The binder covered a largely helical surface of the bacterial ribonuclease VapC, where phenylalanines and leucines formed a hydrophobic patch bordered by charged side chains and a short loop.

Target sequence: MTLVDTTVWIDFFGGRATPETAALERMLLDGEDICVCGVIMTEVLQGICEDADYRRTRTRFNAFLYLPMDRQTYTRAAQLYRSLRKQGVTIRKLVNCMIAAVAIQNDIALLHNDRGFDPMEALCGLKTVRATDQD

Starting minibinder, 64 residues: QRKTLRPLEEIINDPSLSERSKSMARAIAARIRALQRAGKTDSQIRIAFALDYLDLLVEVQEDQ

Backbone model:
């Protein structure tokens, strides 16, 4: 099971070929469990201007495993943020702490293209998927 | 249980699936051939296929 972050979804649905979208394509083709959570869906969908594109993308998410965000998810996210601040690291996007909390809570890896997750991988036990490097 | 992605031909010929699912699978095959004829790169064709197949996968799940 792999949680796929917002920026990878945006590139994938936009038809952009990156190492991360290639990894997502392989997981889809191999029948691996691909996961999404509510804040990721919101971040992807809120940026879509055209109604038909919004509806198509919203429907595409029905193919993936939805991981719920509950009270524990949000308190874990808050604690991730507080713990990193105590170590001198300030996370710029609180949503990244929420996404990391989902991945950690479910003991699954995150596929992402956002260096904002690096401190949580290094210091908080966030597992990540390494995509094949490409130009 | 995990499985590789079902071939389009298998979906087209599956009597348990709706005509809408089979029609989508045929349209995907036609679109991929058109992209190949237009000289699109392998990367462009692969991501277009993945996106189209995702739409098909949603439709097939609703048949279940």
């Amino acid at each position: 099971m792999t949680l796929v972050d917002t920026t990878v979804w945006i590139d994938f649905f936009g038809g952009r070929a990156t190492p991360e979208t290639a990894a997502l394509e392989r997981m889809l083709l191999d029948g691996e469990d691909i996961c999404v959570c509510g804040v990721i869906m919101t971040e992807v969908l809120q940026g879509i201007c055209e109604d038909a594109d919004y509806r198509r993308t919203r429907t595409r998410f029905n193919a993936f495993l939805y991981l719920p965000m509950d009270r524990q998810t949000y308190t874990r996210a808050a604690q991730l943020y507080r713990s990193l601040r105590k170590q001198g690291v300030t996370i710029r996007k609180l949503v990244n702490c929420m996404i990391a909390a989902v991945a950690i809570q479910n003991d699954i890896a995150l596929l992402h293209n956002d260096r904002g997750f690096d401190p949580m991988e290094a210091l908080c036990g966030l597992k990540t998927v390494r995509a094949t490097d490409q130009d | 249980q995990r499985k590789t992605l079902r071939p389009l031909e298998e979906i087209i010929n599956d009597p348990s699936l709706s005509e809408r699912s089979k029609s989508m699978a045929r349209a995907i095959a036609a679109r991929i051939r058109a992209l190949q004829r237009a000289g699109k790169t392998d990367s462009q064709i692969r991501i277009a296929f993945a996106l189209d197949y995702l739409d098909l996968l949603v439709e097939v799940q609703e048949d279940q």

The binder met this surface mainly through its third helix. Its Ile47, Ala50, Leu51 and Leu54 lay over target Phe12, Phe13 and Phe64, while its Arg46 and Asp55 formed salt bridges with target Glu25 and Arg60, respectively. All structures and outcomes here were computed, and only experiments could confirm them. Each variant was built from the best design so far, called the reference, and compared with it.

The first variant carried p.Leu51Glu, at a helix 3 leucine that rested against target Phe12, Phe13 and Arg60. The substitution was predicted to be strongly deleterious. The binder could no longer be placed reliably on the target. Burying a carboxylate against aromatic rings probably cost more in lost hydration than the nearby arginine could repay.

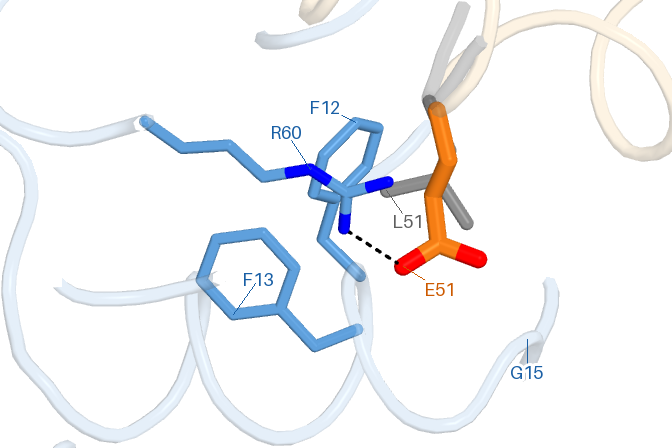
Binder p.Leu51Glu beside target Phe12, Phe13 and Arg60, with the old side chain in gray, the new one in orange and target residues in blue. Throughout, dashed lines are the polar contacts of just the one model drawn; only those that persist from model to model count as bonds in the text.

Next, p.Arg46Glu and p.Leu54Glu replaced the arginine paired with target Glu25 and the leucine touching target Arg60 and Phe64. This variant was far inferior by the score, and its bound position was uncertain. Repulsion from Glu25 and a charge in the hydrophobic patch were both plausible causes, but their effects could not be separated.

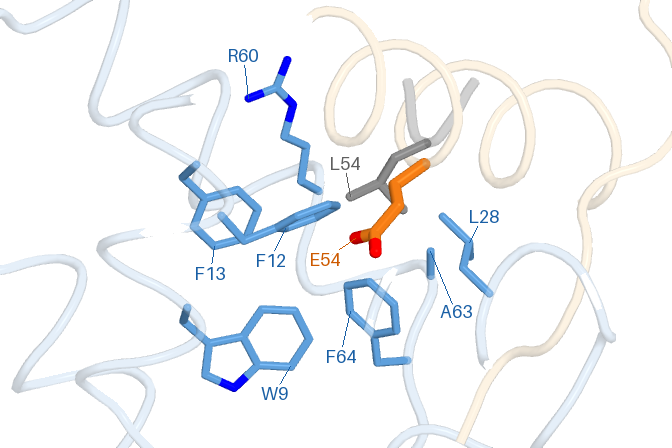
Binder p.Leu54Glu, laid onto the reference pose, among target Phe12, Arg60 and Phe64.

The substitution p.Arg2Thr changed a helix 1 residue with no stable target contact. It was predicted to be neutral and was not retained. The binder shifted, bringing its Arg46 against target Gly14 and its Ile47 against target Asp53. However, its Val58 left target Ala63, and its Arg31 approached the similarly charged target Arg56, so gains and losses may have cancelled.

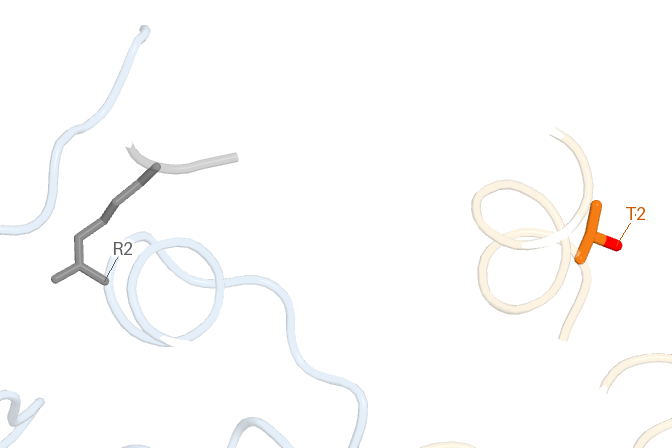
Binder p.Arg2Thr, with the old binder laid onto the new pose and no target residue close enough to draw.

In another variant, p.Leu54Glu accompanied p.Gln61Tyr. The leucine had contacted target Arg60 and Phe64, while the glutamine only grazed target Asn62 and Ala63. By the model, this design was much less likely to bind, and no dependable complex emerged. Both variants containing Glu54 had now fared badly, suggesting that a charge was poorly tolerated there, although neither tested it alone.

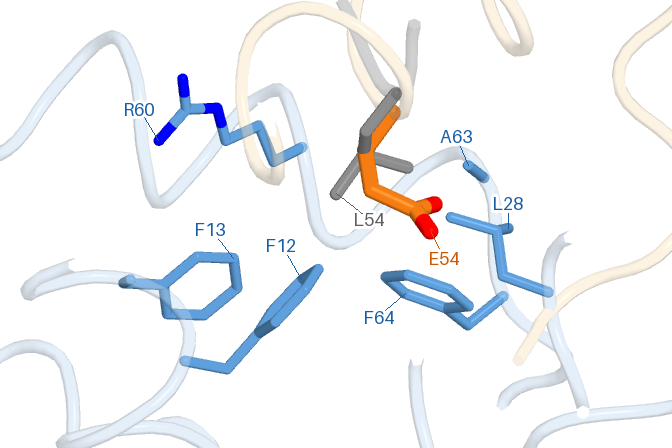
Binder p.Leu54Glu, overlaid on the reference pose, near target Leu28, Arg60 and Phe64.

The pair p.Thr4Arg and p.Ile28Thr altered a helix 1 threonine that brushed target Leu29 and Asp30, and a helix 2 isoleucine without a lasting target contact. The variant was superior by the score and became the reference. Neither new side chain engaged the target consistently, so the contacts did not explain the gain.

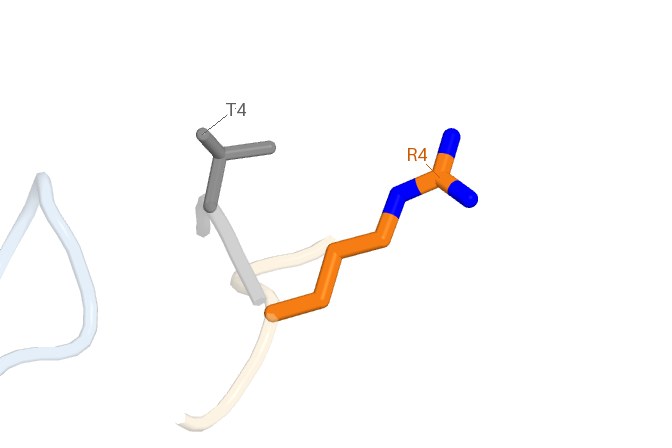
Binder p.Thr4Arg, with the old binder superposed on the new pose and no target residue within drawing range.

On that background came p.Arg2Glu and p.Leu51Phe. Binder Arg2 now touched target Glu32, and Leu51 still lay against target Phe12, Phe13 and Arg60. Together the substitutions were predicted to weaken binding. The new phenylalanine reached Phe13 and Arg60 but missed Phe12, and binder Glu2 found no regular partner. In the shifted pose, the salt bridge to target Glu25 passed from binder Arg46 to Arg4. The rigid ring may have fitted less well than leucine, though the charge reversal could also have contributed.

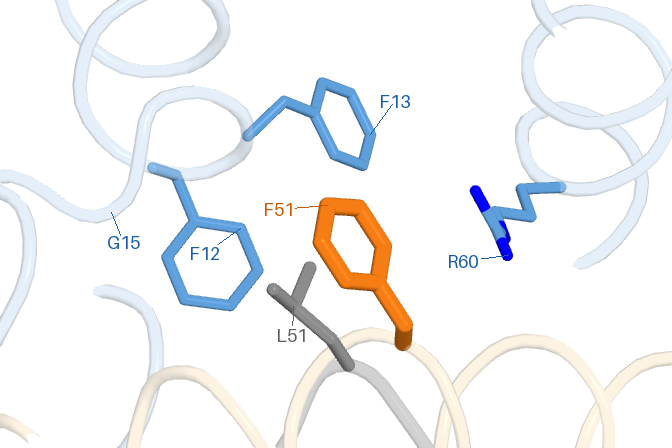
Binder p.Leu51Phe beside target Phe12, Phe13 and Arg60.

At the binder's amino terminus, p.Gln1Leu replaced a glutamine that had no persistent contact with the target. It was expected to hurt. The leucine also stayed free of the target. Elsewhere, binder Leu5 lost target Leu29, while binder Tyr53 and Leu57 gained target Leu28, mixed changes that offered no clear explanation.

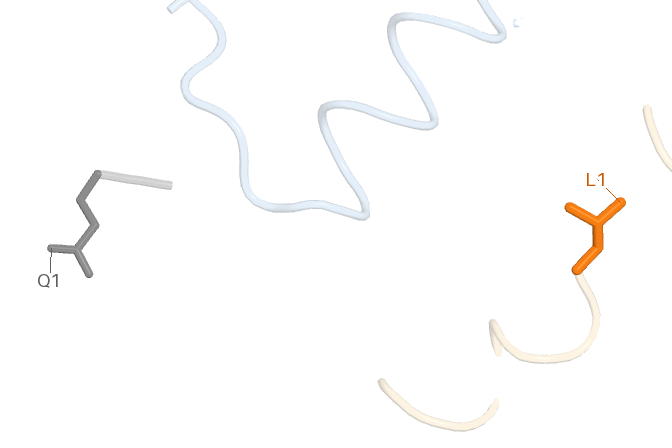
Binder p.Gln1Leu, with the old binder placed on the new pose and no target residue near enough to show.

Two helix 3 substitutions followed, p.Ile47His and p.Phe49Val. In the reference, the isoleucine contacted target Phe12, Gly15 and Glu25, and the phenylalanine leaned on target Leu29. The pair was predicted to be beneficial and was carried forward. His47 lay against target Ala17 and formed hydrogen bonds to the Gly15 backbone and to Glu25, while Val49 only skimmed Leu29. The binder shifted, and its Arg46 traded the Glu25 salt bridge for packing against target Glu25 and Arg26. Histidine, which can donate and accept hydrogen bonds, plausibly suited this polar edge of the patch, but its effect was not isolated from that of the valine.

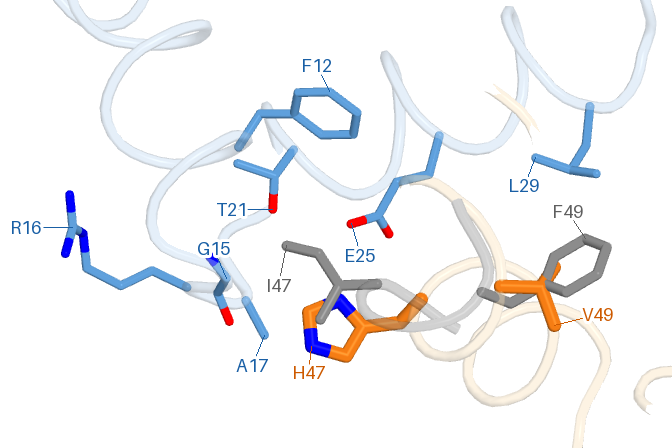
Binder p.Ile47His and p.Phe49Val with target Gly15, Ala17, Glu25 and Leu29.

The next variant combined p.Arg2Glu with p.Leu54Phe. Binder Arg2 had by now acquired a salt bridge to target Asp33, and Leu54 sat against target Phe12, Arg60 and Phe64. Binding was predicted to weaken greatly. The salt bridge disappeared, although Phe54 kept the leucine's partners and added target Trp9, Phe13 and Leu28. Touching more residues need not mean fitting better, and either crowding by the ring or the lost charge pair could have been responsible.

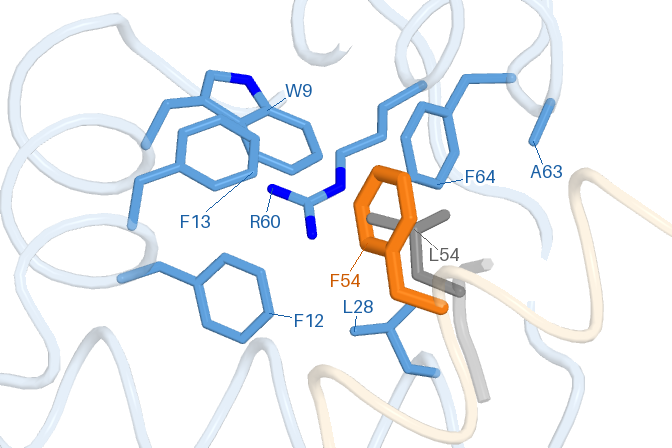
Binder p.Leu54Phe among target Trp9, Phe12, Phe13, Leu28, Arg60 and Phe64.

With p.Arg46Lys and p.Val58Ala, the changes fell on an arginine lying along target Glu25, Arg26 and Leu29 and a valine touching target Thr59 and Arg60. By the score, the result was far inferior. Lys46 retained only Leu29 of those partners and paired with target Asp30, while Ala58 retained only Thr59. Binder His47 also lost its hydrogen bond to target Gly15. The new salt bridge apparently could not offset these losses.

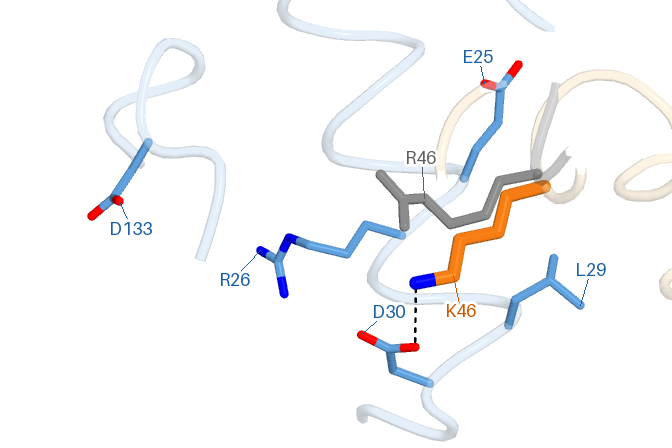
Binder p.Arg46Lys near target Glu25, Arg26, Leu29 and Asp30.

The neighbouring substitutions p.Leu54Phe and p.Asp55Thr replaced the leucine over target Phe12, Arg60 and Phe64 and the aspartate paired with Arg60. They were expected to hurt substantially. Phe54 added a contact with target Phe13, but the uncharged Thr55 hardly reached Arg60. Loss of the salt bridge was a likely cost, and a second poor result with Phe54 cast further suspicion on the larger ring.

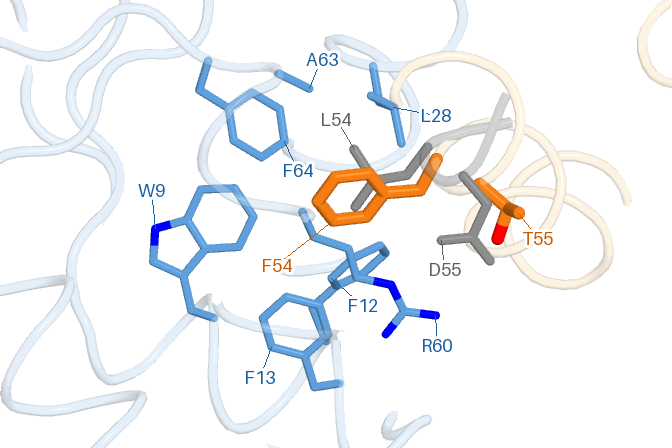
Binder p.Leu54Phe and p.Asp55Thr beside target Phe12, Phe13, Arg60 and Phe64.

In helix 1, p.Arg4Thr restored the starting residue in place of an arginine that now formed a salt bridge with target Asp33. The substitution was predicted to strengthen binding, and this variant became the reference. Thr4 made only glancing contact with target Leu29, leaving the gain unexplained. Exposed salt bridges often contribute little because water competes for both charges, which may have made this one dispensable.

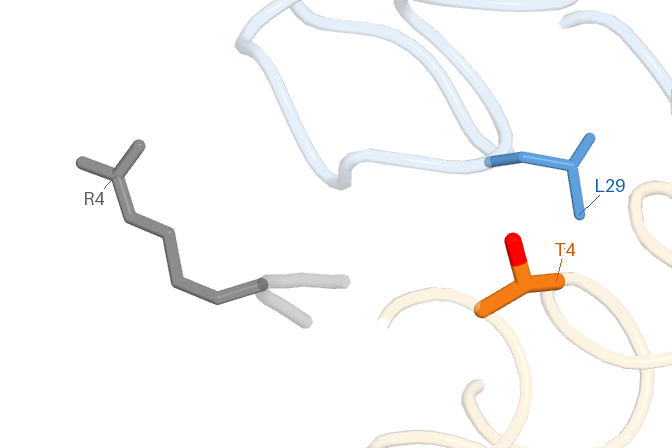
Binder p.Arg4Thr near target Leu29, with the old binder laid onto the new pose.

Near the end of helix 3, p.Gln61Val removed a glutamine that was hydrogen-bonded to the backbone of target Asn62. The change was predicted to be neutral, and the reference stood. Valine could not make that side-chain bond and merely brushed Asn62, suggesting that this peripheral interaction was worth little.

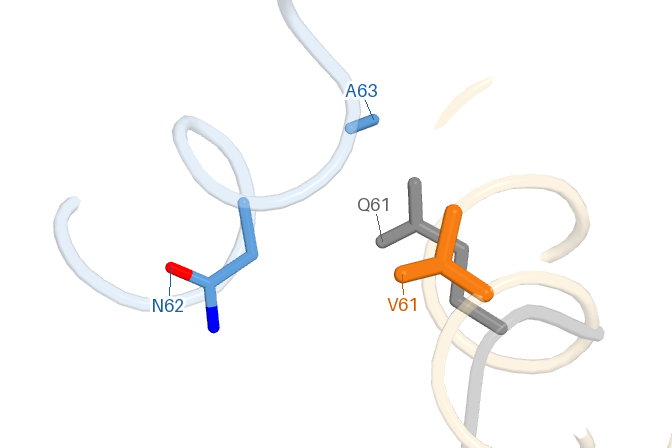
Binder p.Gln61Val beside target Asn62 and Ala63.

Then p.Arg46Thr was paired with p.Leu54Phe. The arginine had packed against target Glu25, Arg26 and Leu29 and formed a salt bridge with target Asp135, while the leucine covered target Phe12, Arg60 and Phe64. The model rated this variant much less likely to bind and gave it no trustworthy placement. Threonine was probably too short to replace the arginine's contacts, perhaps compounding a poor fit at binder position 54.

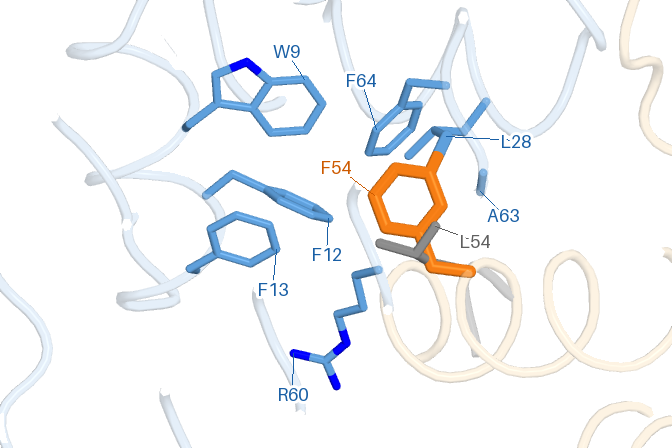
Binder p.Leu54Phe with target Phe12, Phe13, Arg60 and Phe64.

The substitutions p.Arg46Lys and p.His47Val changed that same arginine and the histidine bonded to target Gly15 and Glu25. They were predicted to be strongly deleterious. The binder moved, leaving Lys46 against target Gly15 and Val47 against target Gly14, with neither touching Glu25. Valine could not reproduce the histidine's hydrogen bonds, and both lysine variants were consistent with binder position 46 needing more than a positive charge.

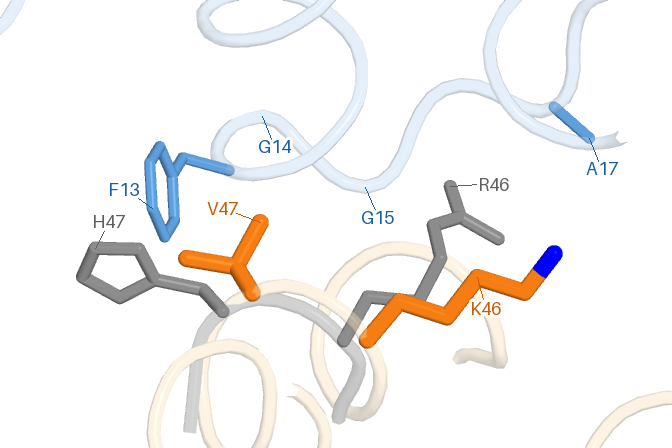
Binder p.Arg46Lys and p.His47Val near target Gly14, Gly15 and Ala17, with the old binder overlaid on the new pose.

Another variant introduced p.Leu51Gly and p.Leu54His at the leucines that together covered target Phe12, Phe13, Arg60 and Phe64. It was far inferior by the score, with no well-defined binding arrangement. Glycine removed a side chain and may have destabilized the helix, while histidine probably brought too much polarity to the aromatic patch.

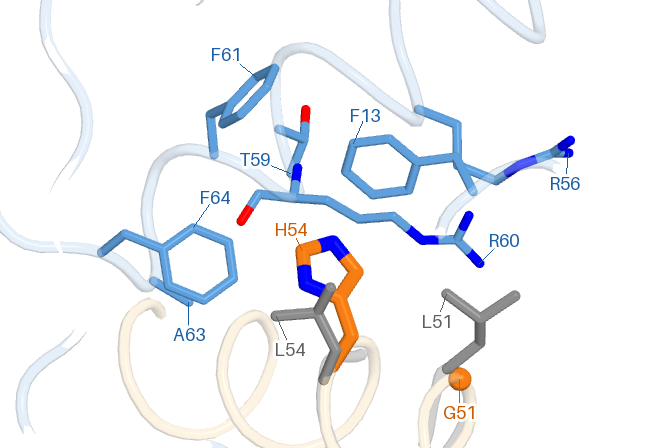
Binder p.Leu51Gly and p.Leu54His, laid onto the reference pose, near target Phe13, Arg60 and Phe64.

Further along the helix, p.Leu57Met and p.Val58Leu replaced a leucine in light contact with target Leu28 and Ala63 and the valine against target Thr59 and Arg60. The pair was predicted to be neutral and was not kept. Met57 settled against Leu28, and Leu58 extended to target Asn62 and Ala63, but binder Gln61 lost its hydrogen bond. This edge seemed to accept other hydrophobic side chains without rewarding them.

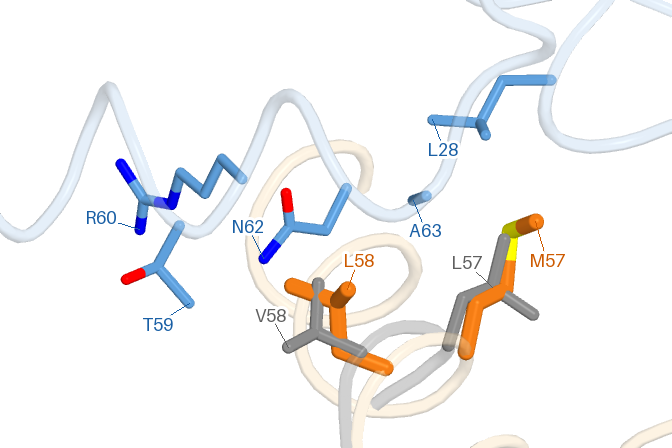
Binder p.Leu57Met and p.Val58Leu with target Leu28, Thr59, Arg60, Asn62 and Ala63.

The substitution p.Gln1Met changed the terminal glutamine, which still lacked a stable target contact. By the model, the variant was more likely to bind, and it became the reference. Met1 had no consistent partner either, but binder Thr4 gained a hydrogen bond to the backbone of target Leu29. The benefit may therefore have been indirect. Hydrophobicity alone was an unlikely reason, since leucine here had been inferior on an earlier background.

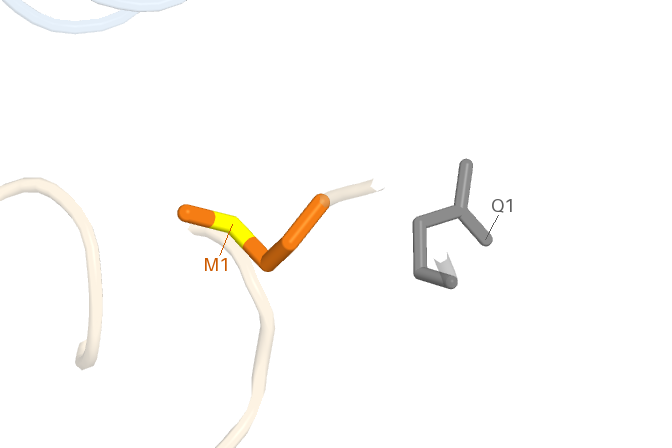
Binder p.Gln1Met, with the old binder superposed on the new pose and no target residue close enough to appear.

This variant was the best overall, far superior to the start by the score and with a confidently predicted interface. It carried p.Gln1Met, p.Ile28Thr, p.Ile47His and p.Phe49Val.

Final sequence: MRKTLRPLEEIINDPSLSERSKSMARATAARIRALQRAGKTDSQIRHAVALDYLDLLVEVQEDQ

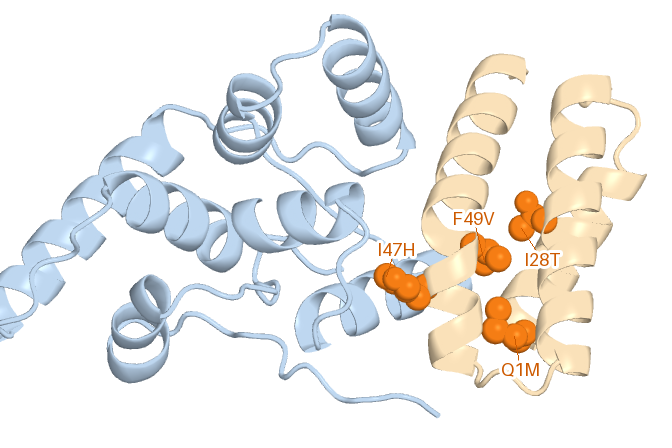
The final complex, with the target in pale blue, the binder in pale orange and side chains that differ from the start as orange spheres.

Taken together, the predictions favored a helix with an aliphatic centre and polar flanks. Binder Leu51 and Leu54, beside the small Ala50, covered the target's aromatic patch. On one flank, the preferred residues were a long Arg46 lying along target Glu25, Arg26 and Leu29, and a His47 hydrogen-bonded to target Gly15 and Glu25. On the other, they were an acidic Asp55 paired with target Arg60 and a hydrophobic residue such as valine or leucine at position 58. Outside this helix, the predictions favored Met1 and Thr4 for less evident reasons, while binder positions 57 and 61 tolerated some change.

The predictions argued most directly against glutamate at binder position 51. On the evidence of paired substitutions, they also disfavored glycine or phenylalanine there, charged or aromatic side chains at position 54, shorter replacements for Arg46, valine at position 47, alanine at position 58 and loss of the Asp55 salt bridge.